# Substitutions in a nanobody against 4-carboxymuconolactone decarboxylase

The mostly helical site on 4-carboxymuconolactone decarboxylase posed a mixed chemical problem. Exposed hydrophobic side chains lay beside several glutamates and an arginine, so a binder had to cover nonpolar surface while accommodating charged groups that are costly to remove from water.

Target sequence: MTEDEAHATLRARGRQEMREILGAPFTEAHDAATTPFTAPVAALVEEMAYASLWTRPHLDRKQRSLITLAMLCALNHPEELRIHLVAALNNGCTADEIREVFTHAVAYCGFPSAIDALRMAEAVLKEEGKL

Starting nanobody (VHH) sequence: QVQLQESGGGLVQPGGSLRLSCAASGRLKSSHLASWFRQAPGKEREFVATALWSPSYTFYADSVQGRFTVSRDNAKNTVYLQMNSLKPEDTAVYYCAIARMVSDSSENAYWGQGTQVTVSS

Structure prediction before any mutation:
């Protein structure tokens, strides 16, 4: 197996993981919008995050979703937070579990970040019929 | 079920502009992807642009980057495609598509009937 073939295998696996976690329509739009300028980072996202990290043992997809929500809240990435809220529901996270992530975040991220995340979570949960 | 109706197509000279609209019959959720595709005669349908819930979260095909702007007005349940600096190769039928982000397949998208854009002298 050449180095190029190994990367292609990991990238194909990463795209499949993205479809299962984020959904096929999102993954396809993201792939279709990749340019020569953005392609190296897109490949790293697929190979490293999805093929190599989301597939690791000891934490399942649900647990990884909750951890991801906490980190995106703490780092104030609301666009990615909204994507991962929908993904968390897809991975089996409950409304109560999501609320508890952001409630816990009050102590470690401060009220503004935690409240903003909680308000976004409430809106997403209502739209998805989970509240 | 969401029904979609595109409008705003027409004949325009190269370098001109058009604004396409796509009216949705149902509420656009933040978990919906709103996309534009186009199909020229004898060619496969191709991706043009996608808007999520935020103006800051959009995707564009390389061929239209910097010339086209996708947006959505969630209060009006309408998706827009502003097309500037139009070229003859932009000539196609333009389709609006709405899909849930976490769908198992893009084939579960709702599609409009299309609107013709023709760019010629």

All structures and changes in binding were computed, not measured in the laboratory. Residues were numbered sequentially along each chain, without an antibody numbering scheme.

In the starting design, the nanobody's first binding loop, CDR1, lay against target E127 and E128. CDR2 reached from target E79 and I83 to the helix bearing F26, and CDR3 touched target A24, P25, V86 and N90, among other residues.

## Step 1: S31F and L33W

The CDR1 substitutions S31F and L33W were predicted to diminish binding greatly and were not kept. Binder S31 had rested against target V86 and hydrogen-bonded to E128, while binder L33 had covered target P25 and F26. The variant could not be placed reliably on the target, so its contacts were unknown. The larger aromatic side chains may have crowded the interface, but their effects were not separated.

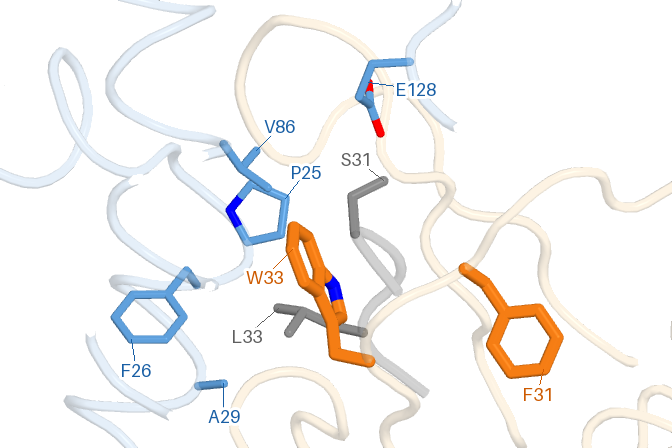
S31F and L33W near target P25, F26, V86 and E128, with the variant laid onto the earlier pose (old side chains gray, new ones orange, target residues blue). Each close-up shows one of several predicted models, with close polar atoms joined by dashes; the discussion ignores those that don't recur across predictions.

## Step 2: P55S, Y57R and D104T

Combining P55S and Y57R in CDR2 with D104T in CDR3 was predicted to boost binding. Binder Y57 had lain against target E79 and I83, whereas R57 kept the I83 contact and formed a salt bridge with target E80. Arginine plausibly suited this spot because its hydrocarbon stem can cover nonpolar surface while its tip pairs with an acid.

Binder S55 brushed target E79, R82 and I83, where proline had made no consistent contact, and binder T104 gave up the aspartate's faint touch on target A24. CDR1 gained packing against target V124, E127 and E128, although binder W53 lost target R82 and binder V102 lost target V86. No substitution could be credited alone, and all three were carried forward.

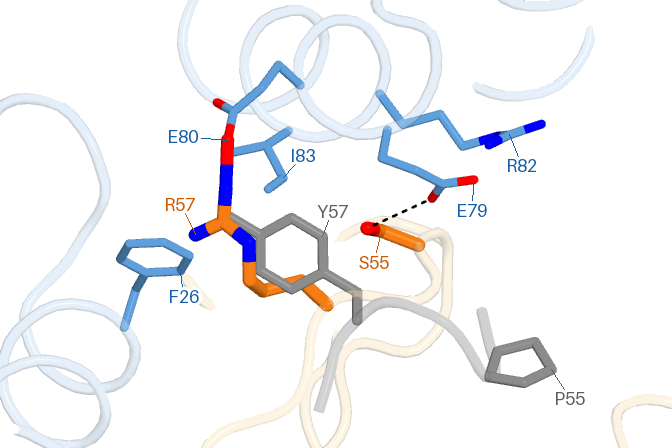
P55S and Y57R beside target E79, E80, R82 and I83.

## Step 3: T50Y and S55E

With T50Y and S55E in CDR2, predicted binding was sharply diminished relative to the best design so far, and both were discarded. Binder T50 had sat against target A29, and binder S55 had been close to target E79, R82 and I83. No dependable model of the new complex emerged. Tyrosine may have been too large so near the helix, or the glutamate may have been repelled by target E79.

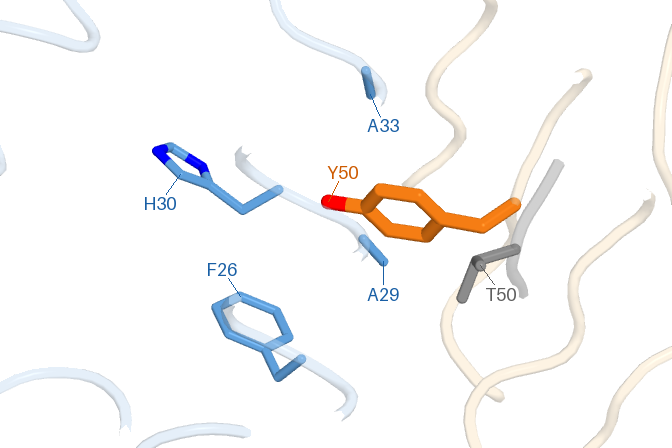
T50Y with target F26, A29, H30 and A33.

## Step 4: S55V

The single CDR2 substitution S55V left predicted binding essentially unchanged. Valine packed against target E79, R82 and I83, which serine had only grazed. Binder S30 gained a hydrogen bond to target R82 but lost its packing on V124, and binder K29 lost its packing on target E128. These gains and losses may have cancelled, and serine was retained.

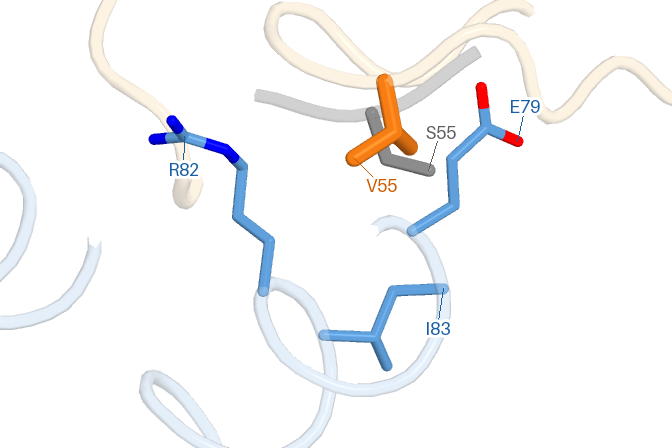
S55V among target E79, R82 and I83.

## Step 5: K29R and V102S

K29R in CDR1 and V102S in CDR3 together gave a predicted boost in binding. Binder R29 lay along target E127 and E128, as lysine had, keeping a positive charge beside these acids. Binder S102 touched target N90 more lightly than valine had, while the neighboring M101 gained a main-chain hydrogen bond with the backbone of target G23. The smaller residue may have let CDR3 settle differently, although the substitutions were not tested apart. Both entered the best design so far.

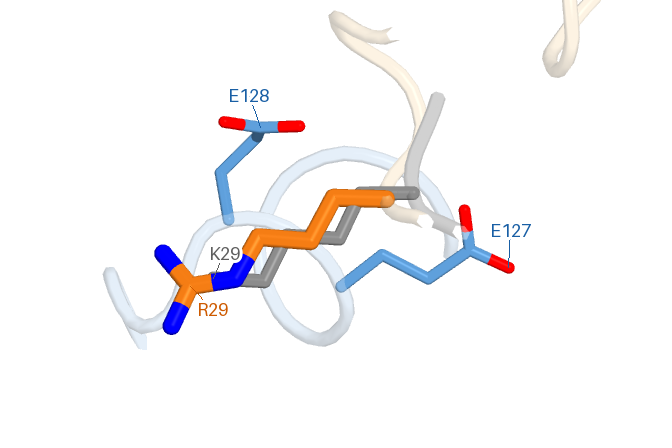
K29R alongside target E127 and E128.

## Step 6: L33W and S54Y

Pairing L33W in CDR1 with S54Y in CDR2 was predicted to diminish binding severely, and neither was adopted. Binder L33 had covered target P25 and F26, and the backbone of binder S54 had hydrogen-bonded to target R82. The variant's position was too uncertain for contacts to be assigned. The recurrence of L33W from step 1 suggested that tryptophan fitted poorly, but the tyrosine could also have contributed.

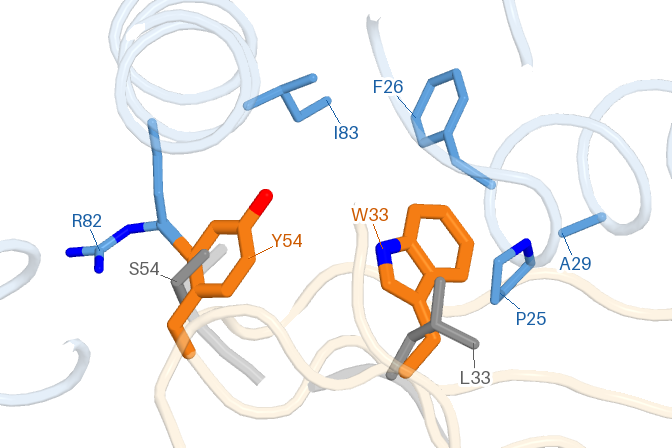
L33W and S54Y with target P25, F26, R82 and I83.

## Step 7: S30L, L52I and S103M

S30L, L52I and S103M, one in each binding loop, greatly diminished predicted binding and were dropped. Binder S30 had nestled against target V124 and E128, hydrogen-bonding to E127 through its side chain and to E127 and E128 through its backbone. Leucine, which has no hydroxyl, only skimmed target E127, and binder S31 lost its backbone bond to target E128.

Binder I52 kept leucine's contact with target F26 but not with I83, and binder S55 no longer packed against target R82. Binder M103 preserved serine's contacts with target A24 and P25, so the losses pointed more toward positions 30 and 52.

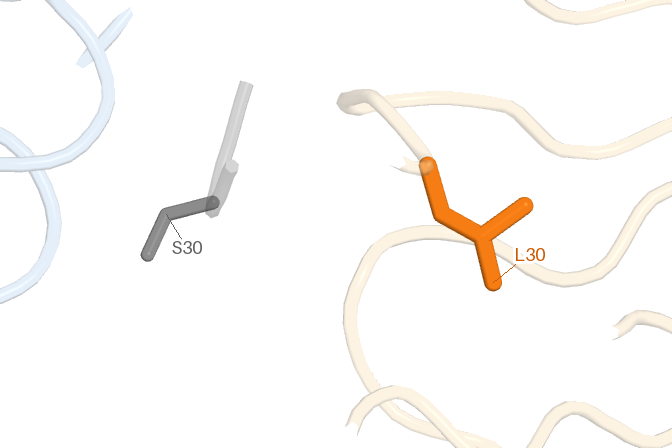
S30L with the old binder laid onto the new pose, where no target residue was near enough to draw.

## Step 8: S56G

On its own, S56G in CDR2 was predicted to diminish binding strongly. Binder S56 had hydrogen-bonded to target E79 through both its hydroxyl and its backbone. Glycine made no lasting contact, and binder S30 also lost its packing on target V124. Removing the hydroxyl probably cost a direct bond, while glycine's flexibility may have loosened the loop. Serine therefore stayed.

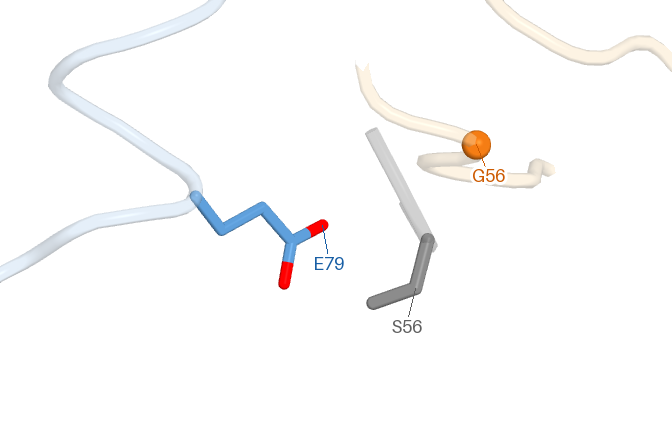
S56G next to target E79.

## Step 9: S30L, A99R and R100G

When S30L in CDR1 accompanied A99R and R100G in CDR3, predicted binding was much diminished, and the set was rejected. Binder S30 had bonded to target E127 and E128, binder A99 had touched target P25, and binder R100 had formed a salt bridge with target E128. No trustworthy arrangement was found for the variant. S30L may have disrupted CDR1, as it appeared to in step 7, or arginine may have overfilled the space at position 99.

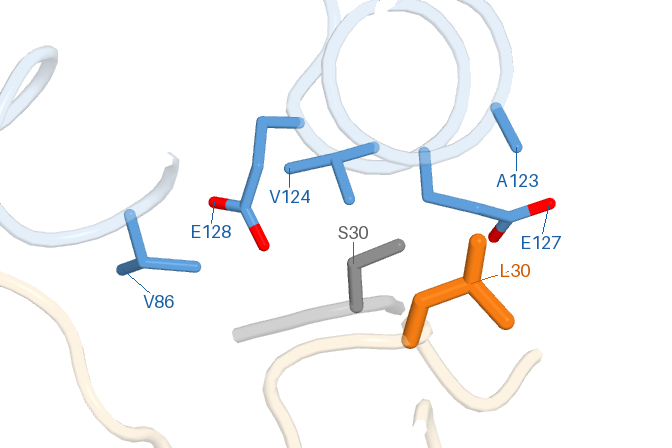
S30L near target V86, V124, E127 and E128.

## Step 10: S55E, S56Y and R57V

The adjacent CDR2 substitutions S55E, S56Y and R57V were predicted to diminish binding by a wide margin and were not retained. Binder E55 lost serine's contact with target R82, and binder Y56 leaned on target E79 without the earlier hydrogen bonds. Binder V57 lost the salt bridge to target E80 and scarcely reached E79 and I83.

Binder W53 gained packing on target R82 and I83, while CDR1 lost packing on target V124 and backbone bonds to E128. Adding an acid and removing a base probably made the loop a poorer match for target E79 and E80.

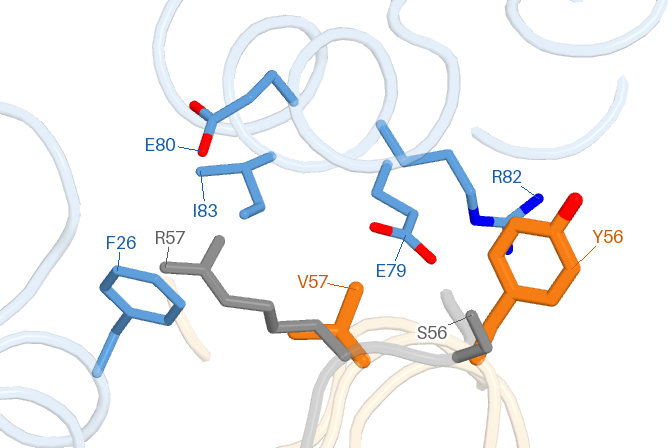
S56Y and R57V with target E79, E80, R82 and I83.

## Step 11: R57Q and F59E

R57Q and F59E in CDR2 steeply diminished expected binding, leaving the best design so far unchanged. Binder R57 had paired with target E80, and binder F59 had spread across target F26, A29, H30 and A33. The new contacts could not be established. Glutamine could not supply the positive charge, and glutamate was presumably a poor replacement for an aromatic ring on a largely nonpolar helix face.

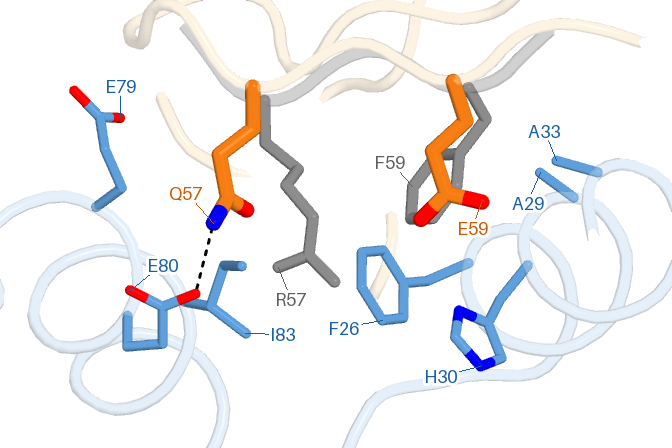
R57Q and F59E with target F26, A29, H30, A33, E80 and I83.

## Step 12: R100N

R100N alone, in CDR3, was predicted to boost binding and was carried forward. Binder R100 had formed a salt bridge with target E128, whereas asparagine only brushed target P25. However, binder R29 now made a salt bridge with target E128. In CDR2, S55 gained a hydrogen bond to the backbone of target E79, and S56 gained packing on the same residue. The two arginines may have competed for one acid, so that removing one let the other loops seat more closely.

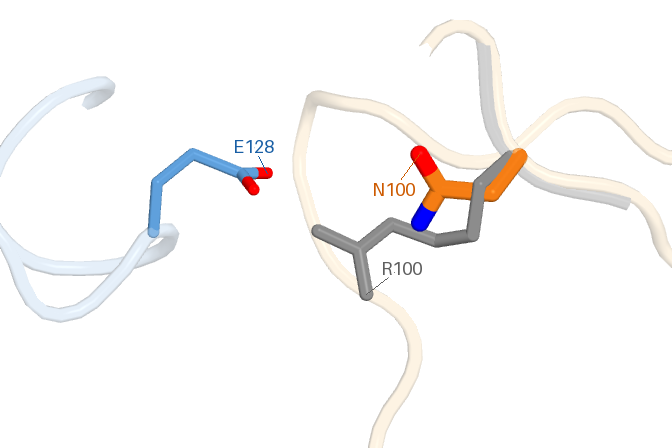
R100N and target E128.

## Step 13: S54T and A99V

S54T in CDR2 with A99V in CDR3 was predicted to diminish binding greatly, and both were set aside. Binder S54 had made only glancing contact with target R82, and binder A99 had rested on target P25. The variant had no well-defined placement. Both substitutions added branching next to the backbone, which may have strained the loops, but the earlier contacts did not explain so large a loss.

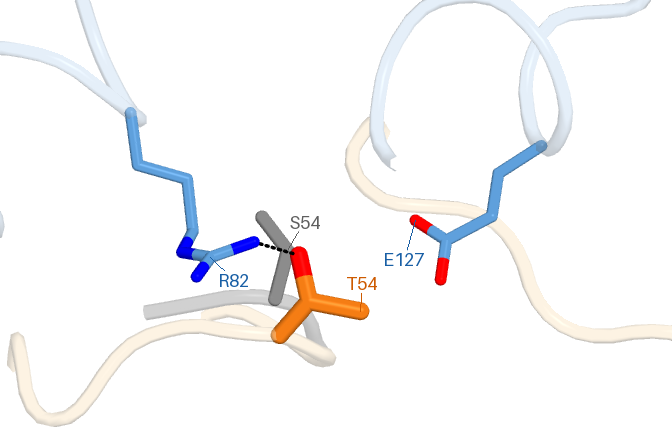
S54T with target R82 and E127.

## Step 14: S31Q, L33I and F59M

After S31Q and L33I in CDR1 and F59M in CDR2, computed binding was heavily diminished, and none was kept. Binder S31 had touched target V86 and hydrogen-bonded to E128, while binder L33 and F59 had both packed around target F26. The altered complex was too uncertain to interpret. Isoleucine and methionine preserved hydrophobicity, so their shapes or the greater length of glutamine may have been responsible.

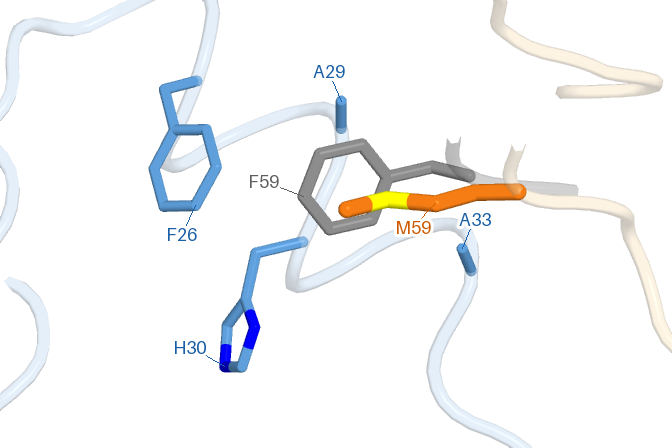
F59M facing target F26, A29, H30 and A33.

## Step 15: S31R, T50W and L52F

S31R in CDR1, together with T50W and L52F in CDR2, was predicted to diminish binding drastically, and the variant was discarded. Binder S31 had contacted target V86 and E128, binder T50 had met target A29, and binder L52 had bridged target F26 and I83. No credible binding geometry was obtained. All three replacements were larger, making crowding a plausible cause, though none was isolated.

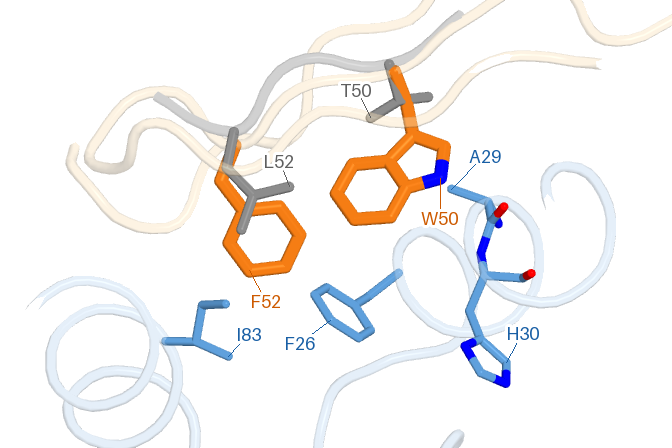
T50W and L52F near target F26, A29, H30 and I83, with the variant laid onto the earlier pose.

## The final design

The best design overall arose in step 12 and carried K29R, P55S, Y57R, R100N, V102S and D104T. It was predicted to bind far better than the starting nanobody, with moderate confidence in the modelled interface.

Final sequence: QVQLQESGGGLVQPGGSLRLSCAASGRLRSSHLASWFRQAPGKEREFVATALWSSSRTFYADSVQGRFTVSRDNAKNTVYLQMNSLKPEDTAVYYCAIANMSSTSSENAYWGQGTQVTVSS

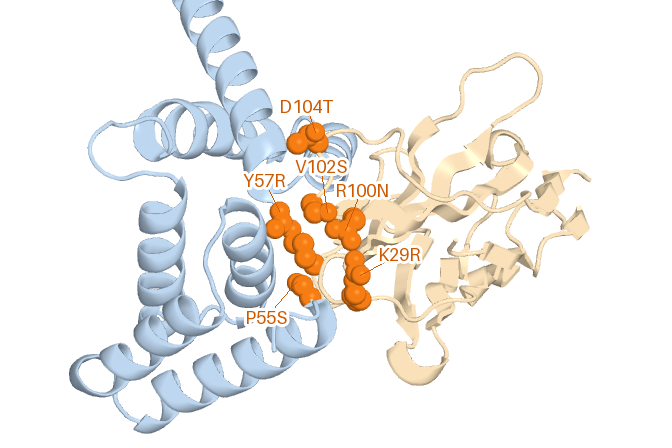
The final complex, with the target pale blue, the binder pale orange and side chains that differ from the start shown as orange spheres.

## What the predictions favored

The predictions favored a closely fitted nonpolar center, with binder L33, L52, F59 and M101 surrounding target F26, and framework F47 covering target A29, A32 and A33. At the acidic edges, they favored serines beside an arginine: binder R29, S30 and S31 at target E127 and E128, and binder S55, S56 and R57 at target E79 and E80. CDR3 added backbone hydrogen bonds to target G23 and A24. Single substitutions gave the clearest evidence, favoring serine over glycine at binder position 56, favoring asparagine over arginine at 100 when R29 was present, and tolerating valine at 55.

The predictions argued against enlarging binder positions 30, 31, 50, 54 and 99, reshaping the hydrophobic residues at 33, 52 and 59, removing the positive charge at 57, or placing glutamate at 55 or 59. These cautions came from combined substitutions and were therefore less certain for any one position.